Side-chain requirements of a nanobody against a cupin domain

The site considered here sets exposed nonpolar side chains among acidic ones along a group of strands and loops. A binder must cover the former without stranding the carboxylates and backbone groups that give up water as the surfaces meet. The target is an (S)-ureidoglycine aminohydrolase cupin domain-containing protein from Actinomycetes, and the binder is a nanobody.

Target sequence: MSDRLLSPDVLAHDLAPLTTLGDAEVGLWGMEPGVDHDTEADEVFVVLAGRGTVEFEDGEVVDLAPGVAVRLRAGERTTWTVTERLRKVYVAR

Starting nanobody: QVQLVESGGGLVQAGGSLRLSCAASGFTFSLKTMAWYRQAPGKEREWVAAIRSSSSKTKYADSVKGRFTISRDNAKNTVYLQMNSLKPEDTAVYYCYVLYGGEYWGQGTQVTVSA

Modelled complex:
């Protein structure tokens, strides 16, 4: 794969670091249907496929669907509920 | 310079356990996704498990789900692979991996599972 082409099909896998930009990592991550709890990194992601929600400690709930972009801050505790297999592209540091 | 050094491989009977370690240096370890791959003789290198900077964000190949656990200790710049219920088909050289401007691999550690 050339240095310019990071992936010919980002939906083919639900897991891969793609490149780095300084200290930031750009990659792919996903989740099968289910519920999970995370402590987050400093991150922005965009949903490529799937459906669900992410709930934050303050009670805010964000609906996830293709095209949704979300900002996560380091240390935030979240609850993810996925109803259709989720895939996202992230930039995290 | 990025360096990855695996250890903990060995010979074990089927059903047994091993814990692999990968000591990392030369990059900001706490910020990077780390992964384990393995390669059996005559086969392509295959992905086994990955862990993002958060220890709770892990993924596994279907062939190892429920038996292997990836974890990390950011204070020690070390990623681990706990391998339980080992099978002869787990026999391979296991490699630690990071993407940091380019792909970096360790030298590998041999795991041999006897029947």
């Amino acid at each position: 794969m050339s240095d310019r082409l990071l992936s010919p099909d980002v939906l083919a896998h639900d897991l891969a670091p793609l490149t780095t930009l300084g200290d930031a990592e750009v990659g792919l991550w996903g989740m099968e249907p289910g519920v999970d709890h995370d402590t987050e990194a400093d991150e922005v992601f965009v949903v490529l496929a799937g459906r669900g929600t992410v709930e934050f400690e303050d009670g805010e709930v964000v609906d996830l669907a293709p095209g949704v972009a979300v900002r996560l801050r380091a240390g935030e505790r979240t609850t993810w509920t996925v109803t259709e297999r989720l895939r996202k592209v992230y930039v995290a540091r | 310079q990025v360096q990855l050094v695996e250890s903990g491989g060995g010979l074990v009977q089927a059903g047994g356990s091993l814990r692999l370690s990968c000591a990392a240096s030369g990059f900001t370890f706490s910020l990077k996704t780390m992964a384990w791959y393995r390669q059996a003789p005559g086969k392509e290198r295959e992905w086994v498990a990955a862990i993002r900077s958060s220890s709770s964000k892990t993924k596994y190949a279907d062939s190892v789900k429920g038996r292997f656990t990836i974890s990390r200790d950011n204070a020690k710049n070390t990623v681990y692979l706990q391998m339980n219920s080992l099978k002869p088909e787990d026999t391979a050289v296991y490699y630690c991996y990071v993407l940091y401007g380019g792909e970096y691999w360790g030298q590998g550690t041999q795991v041999t599972v006897s029947a």

All structures and outcomes here come from computation, and no affinity is measured. Numbering is sequential along each chain, without an antibody scheme. Each round mutates the best design so far, called the template. Mutated residues always belong to the binder, and the partners they touch belong to the target.

1. Asparagine is put in place of Leu31 in CDR1, with glutamate in place of Leu99 and alanine in place of Gly101 in CDR3. Leu31 rests on target Asp23 and Arg93, Leu99 covers Pro17, Leu18 and Thr19, and the Gly101 backbone hydrogen-bonds to Thr20. This sequence is predicted to bind more loosely and is dropped. No reliable pose emerges; a charge on the largely nonpolar patch under Leu99 is one possible cause.

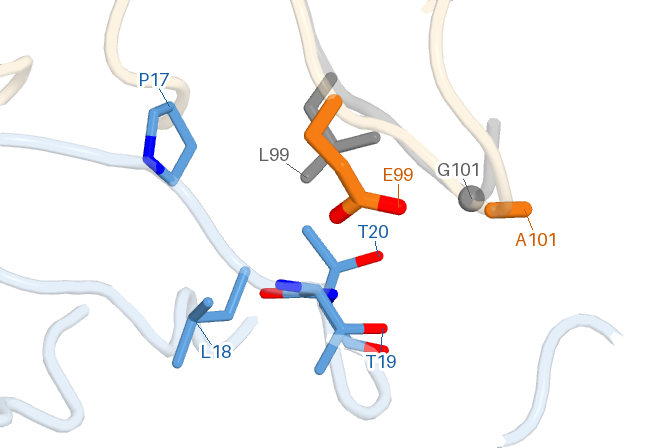
Glutamate in place of Leu99 and alanine in place of Gly101 near target Pro17 to Thr20, with old side chains gray, new ones orange and target residues blue. Only one of the repeated predictions is pictured each time, with dashes for its possible hydrogen bonds; some don't hold up in repeat predictions, and the text doesn't count them.

2. Arginine goes in place of both Lys32 (CDR1) and Lys59 (CDR2). Lys32 touches target Thr20 and bonds to the Asp23 backbone, while Lys59 lies on Leu15 and Trp29 and bonds to the Gly30 backbone. Predicted binding goes up, and this becomes the template. Arg32 adds a bond to the Gly22 backbone, and Arg59 reaches Asp14. Guanidinium groups keep the charge and offer more hydrogen-bond donors, which may help at either position.

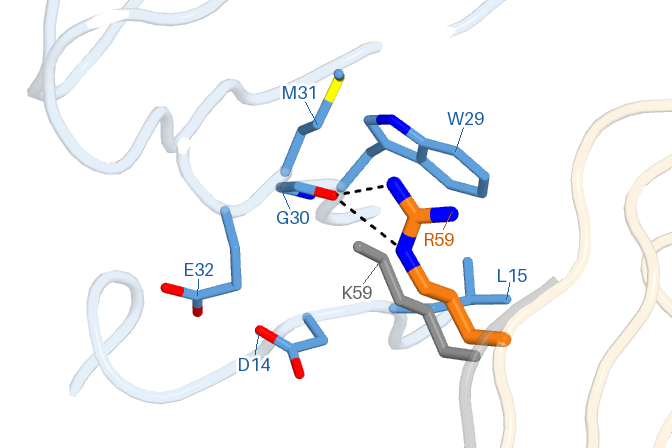
Arginine in place of Lys59, with target Asp14, Leu15, Trp29 and Gly30.

3. Aspartate is put in place of Leu31, which touches target Asp23, and isoleucine in place of Thr33 (CDR1), which meets Pro17 and bonds to Glu25 through both backbone and side chain. Computed binding after these mutations is much reduced, and the template stands. The complex has no dependable pose. Like charges near Asp23, or the loss of a hydroxyl for Glu25, could be responsible.

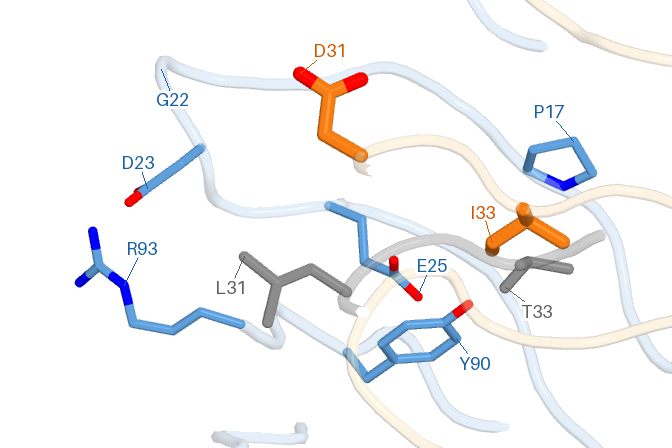
Isoleucine in place of Thr33 and aspartate in place of Leu31, with target Pro17, Asp23 and Glu25.

4. Glycine goes in place of Ala50 (CDR2), whose methyl group sits against target Leu15. The sequence containing glycine is predicted to bind more tightly and becomes the template. Gly50 only grazes Leu15, but the binder's Thr33 now packs against it, suggesting that the vacated space lets the leucine settle closer.

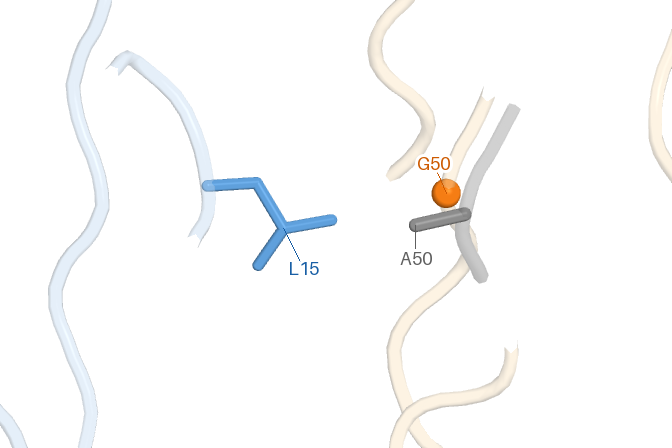
Glycine in place of Ala50, beside target Leu15.

5. Lysine returns in place of Arg32, which holds target Thr20 and Asp23, and glutamate goes in place of Arg59, which spans Asp14, Leu15, Trp29 and Gly30. Modelled binding falls steeply, and both are rejected. No pose can be trusted. Because the starting design accommodates Lys32, the likelier cause is the charge reversal near target Asp14 and Asp36.

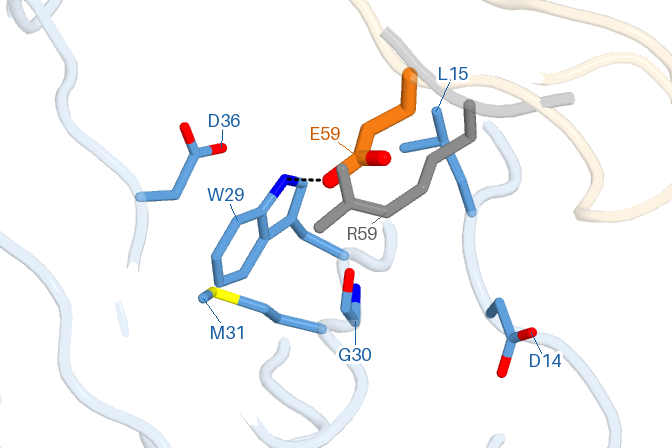
Glutamate in place of Arg59, with target Asp14, Trp29 and Asp36.

6. Threonine is put in place of Ser56 (CDR2), a hydrogen-bond partner of target Asp38. Predicted binding is essentially unchanged, so the template keeps serine. Thr56 merely brushes Asp38 and Thr39, which implies that this exposed bond contributes little.

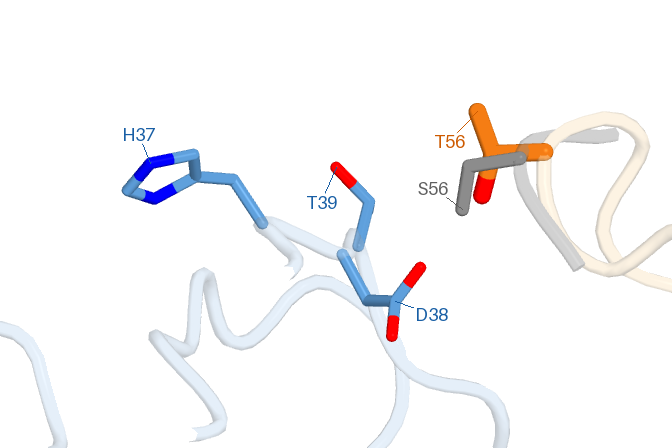
Threonine in place of Ser56, with target His37, Asp38 and Thr39.

7. Serine goes in place of Arg32, the contact with target Thr20 and Asp23, and asparagine in place of Ser54 (CDR2), which bonds to the Thr39 backbone. This sequence is expected to bind far more loosely and is discarded. Its placement is uncertain. Serine is probably too short to bridge to the Asp23 loop, although Asn54 may also interfere.

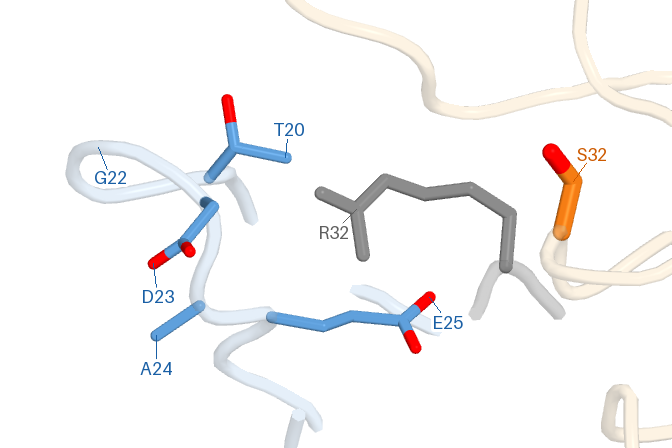
Serine in place of Arg32, with target Thr20, Gly22 and Asp23.

8. Valine is put in place of Thr33, which now touches target Leu15 and Pro17 and bonds to Glu25 and Tyr90, and threonine in place of Ser54, the partner of Thr39. Predicted binding drops sharply, leaving the template as it is. No credible pose results. Valine has threonine's shape without its hydroxyl, which points to lost hydrogen bonds, but crowding by Thr54 cannot be excluded.

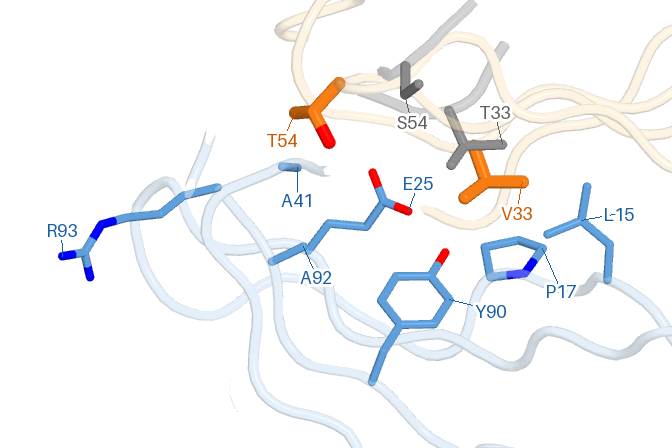
Valine in place of Thr33 and threonine in place of Ser54, with target Glu25, Ala41 and Tyr90.

9. Glycine goes in place of Arg52 (CDR2), which lies across target Leu15, Trp29 and Tyr90 and forms a salt bridge with Glu43, close to the like-charged Lys88. Computed binding is greatly reduced, and arginine is retained. Gly52 makes no lasting contact, so it probably leaves nonpolar surface uncovered and may also slacken the loop.

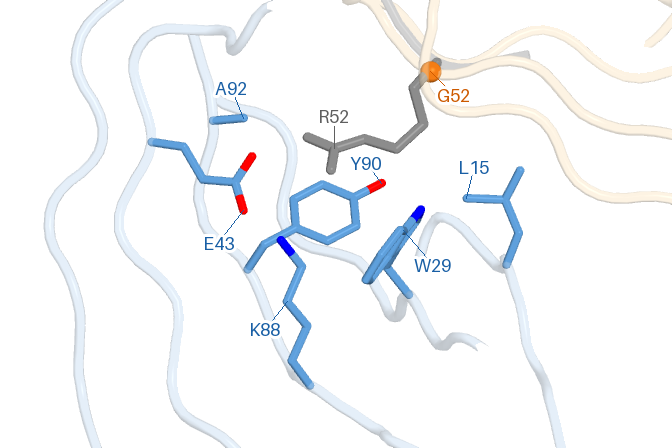
Glycine in place of Arg52, with target Leu15, Trp29, Glu43 and Tyr90.

10. Histidine is put in place of Arg32, beside target Thr20 and Asp23, and serine in place of Leu99, over Pro17 to Thr19. The sequence is predicted to bind much more loosely and is set aside. His32 only skims Glu25, while Ser99 bonds to Thr19 and Thr20. The binder shifts, gaining target His13 but losing its Asp23 and Thr39 contacts, and the new bonds apparently fail to compensate.

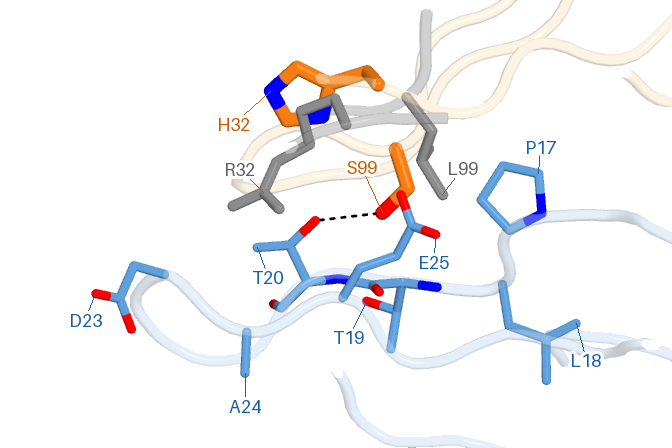
Serine in place of Leu99 and histidine in place of Arg32, with target Pro17, Thr19, Thr20 and Asp23.

11. Phenylalanine goes in place of Ile51 (CDR2), which scarcely meets target Leu15. Modelled binding goes down markedly, and isoleucine stays. No firm pose is found, and the contacts offer no explanation. This residue usually points into the nanobody core, so a ring might distort the loop.

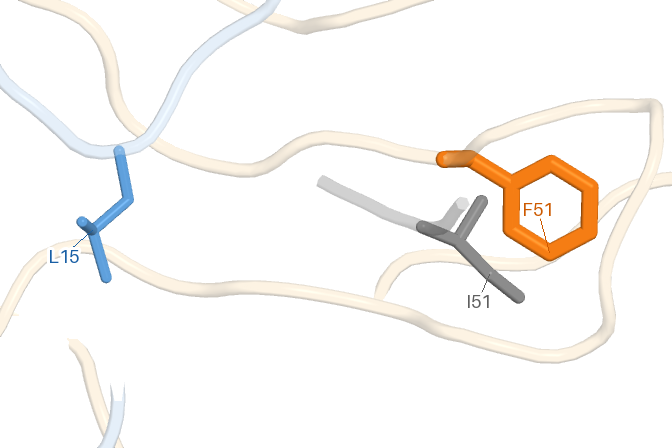
Phenylalanine in place of Ile51, near target Leu15.

12. Tryptophan is put in place of Arg32, which rests on target Thr20 and bonds to the Asp23 backbone. Predicted binding is much reduced, and the template stands. The indole touches Thr20, Asp23, Ala24 and Glu25 but loses the bond, and the binder's Thr33 and Arg52 slip off Leu15. Bulk seems a poor substitute for a flexible, positively charged donor at this acidic loop.

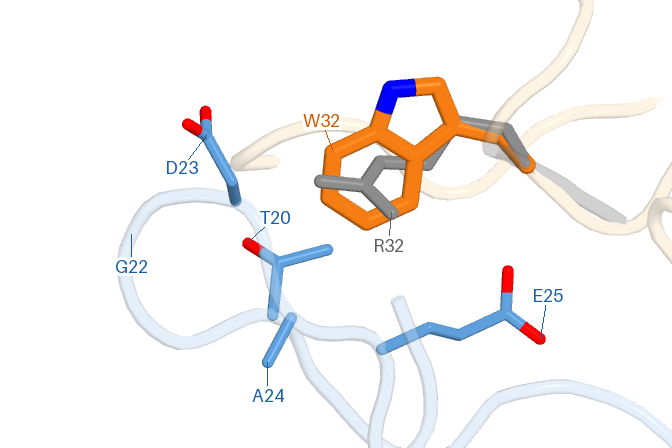
Tryptophan in place of Arg32, with target Thr20 and Gly22 to Glu25.

13. Isoleucine goes in place of Thr33, threonine in place of Ser54 and asparagine in place of Ser56. The original residues bond to target Glu25 and Tyr90, to Thr39 and to Asp38, respectively. This sequence is computed to bind far more loosely and is dropped. It has no convincing pose, consistent with a need for the Thr33 hydroxyl, though the mutations cannot be separated.

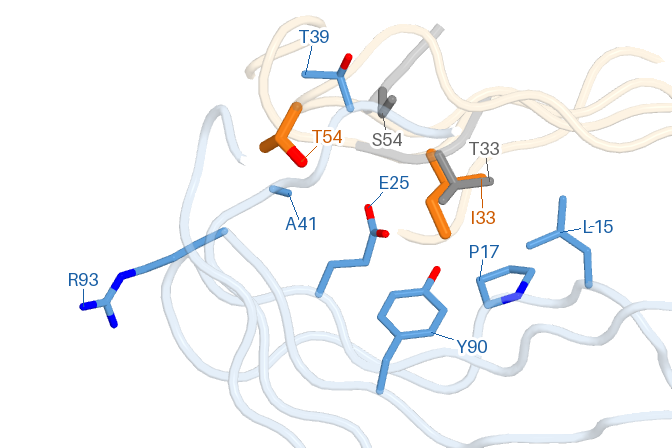
Isoleucine in place of Thr33 and threonine in place of Ser54, with target Glu25, Thr39 and Tyr90.

14. Asparagine is put in place of Thr33, the partner of target Glu25 and Tyr90; tryptophan in place of Ser53 (CDR2), which grazes Ala41; and glutamine in place of Gly101, whose backbone bonds to Thr20. Expected binding falls heavily, and none is kept. The pose is unresolved. Each new residue is larger, so crowding is plausible.

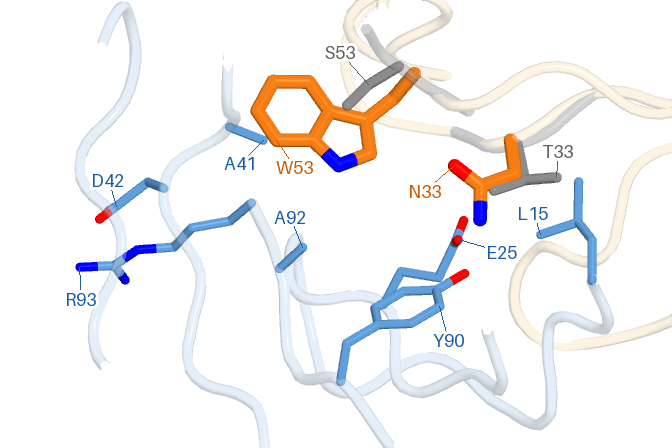
Asparagine in place of Thr33 and tryptophan in place of Ser53, laid onto the template's pose near target Glu25, Ala41 and Tyr90.

15. Glutamine goes in place of Gly50, just beside target Leu15, and isoleucine in place of Arg59, which spans Asp14, Leu15, Trp29 and Gly30. Predicted binding is severely reduced, and the template is unchanged. No reliable pose emerges. Glutamine presumably fills the space left for Leu15, while isoleucine cannot supply the side-chain bond to Gly30.

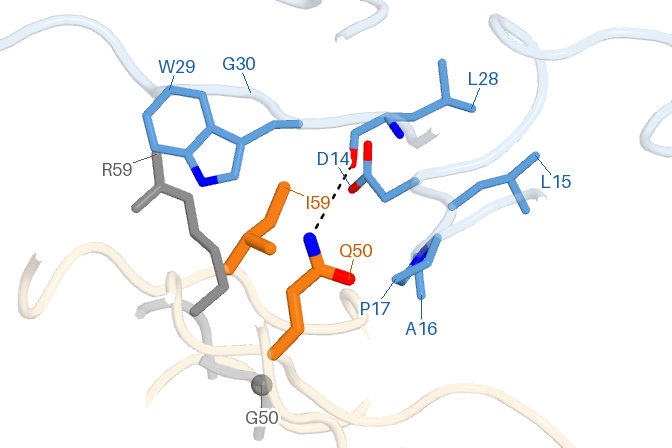
Isoleucine in place of Arg59 and glutamine in place of Gly50, with target Leu15, Trp29 and Gly30.

16. Isoleucine is put in place of Arg52, which covers target Leu15, Trp29 and Tyr90 and pairs with Glu43. The sequence is predicted to bind much more loosely and is rejected. Ile52 keeps the packing but not the salt bridge, and the binder's Ser56 moves from target Asp38 to Thr39. The lost charge or an altered loop shape may matter; the contacts do not decide between them.

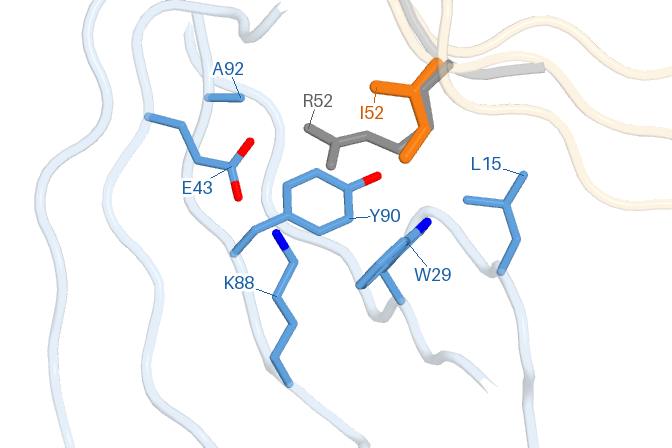
Isoleucine in place of Arg52, with target Leu15, Trp29, Glu43 and Tyr90.

17. Threonine goes in place of Ser56, the partner of target Asp38, and aspartate in place of Tyr100 (CDR3), which only skirts Thr20. Computed binding goes up, giving a new template. Both new residues make only glancing contact, while the binder's Lys57 gains a salt bridge to target Glu43. Threonine alone is neutral in round 6, so Asp100 or the combination probably accounts for the gain, by a route the contacts leave unclear.

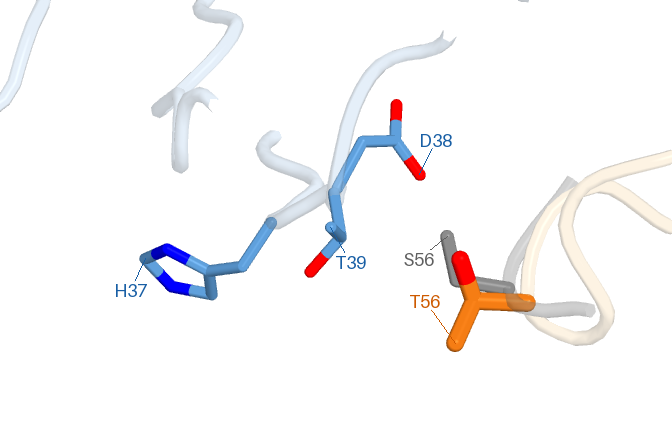
Threonine in place of Ser56, beside target His37, Asp38 and Thr39.

18. Lysine is put in place of both Leu31, which touches target Asp23, and Thr33, which bonds to Glu25, with tyrosine in place of Thr56, at the edge of Asp38 and Thr39. Predicted binding is greatly reduced, and all are discarded. The complex has no dependable pose. Although lysine complements these acids in charge, it may be too long for the space at position 33.

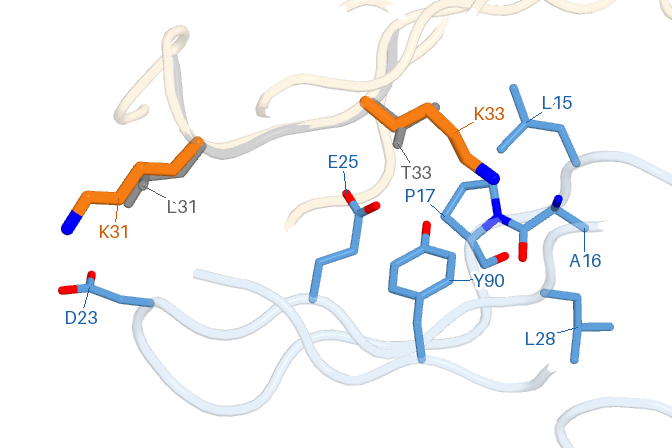
Lysine in place of Thr33 and Leu31, laid onto the template's pose near target Leu15, Asp23 and Glu25.

19. Isoleucine goes in place of Leu31, proline in place of Arg52 and asparagine in place of Ser53. Leu31 touches target Asp23, Arg52 engages Leu15, Trp29, Tyr90 and Glu43, and Ser53 grazes Ala41. This sequence is predicted to bind more tightly and becomes the template. Ile31 adds contact with Arg93, Asn53 bonds to the Arg93 backbone, and Pro52 touches only Leu15. The Glu43 salt bridges disappear, but the binder's Ser54 and Thr56 now pack on target Glu40 and Asp38. Proline may fix a favorable loop shape that glycine and isoleucine cannot, although no single mutation can be credited.

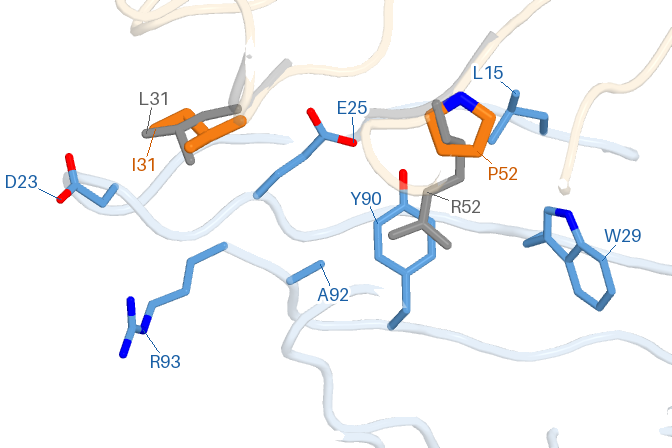
Proline in place of Arg52 and isoleucine in place of Leu31, with target Leu15, Asp23, Trp29 and Arg93.

The design from round 19 is the best overall, with a confidently modelled interface and predicted binding far stronger than at the start. It carries the mutations Ile31, Arg32, Gly50, Pro52, Asn53, Thr56, Arg59 and Asp100.

Final nanobody: QVQLVESGGGLVQAGGSLRLSCAASGFTFSIRTMAWYRQAPGKEREWVAGIPNSSTKTRYADSVKGRFTISRDNAKNTVYLQMNSLKPEDTAVYYCYVLDGGEYWGQGTQVTVSA

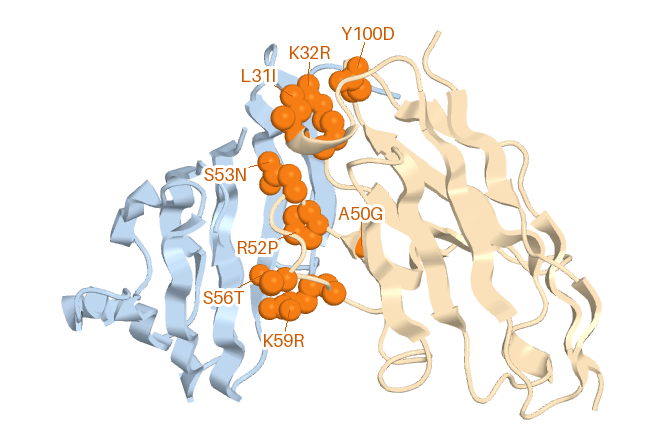
The final complex, with the target pale blue, the binder pale orange and side chains that differ from the start as orange spheres.

For this target, the predictions favor long, basic donors at the acidic margins. The binder's Arg32 bonds to the backbone of target Gly22 and Asp23, while its Lys57 and Arg59 lie on target Trp29 and form salt bridges, the former with Asp38 and Glu40 and the latter with Asp36. Between these margins, small residues are preferred: glycine at binder position 50 leaves room for target Leu15, and threonine at 33 offers a hydroxyl to Glu25 and Tyr90. Aliphatic side chains at binder positions 31 and 99, Ser54 and Gly101 complete the interface, though their mutations are never tested alone. Position 52 suits arginine or, alongside Ile31 and Asn53, proline, so a salt bridge to target Glu43 appears dispensable.

The predictions disfavor aromatic rings at binder positions 32 and 51, and glycine or isoleucine at 52. On the less direct evidence of combined mutations, they also argue against replacing Thr33, enlarging position 50 or removing the positive charge at 59.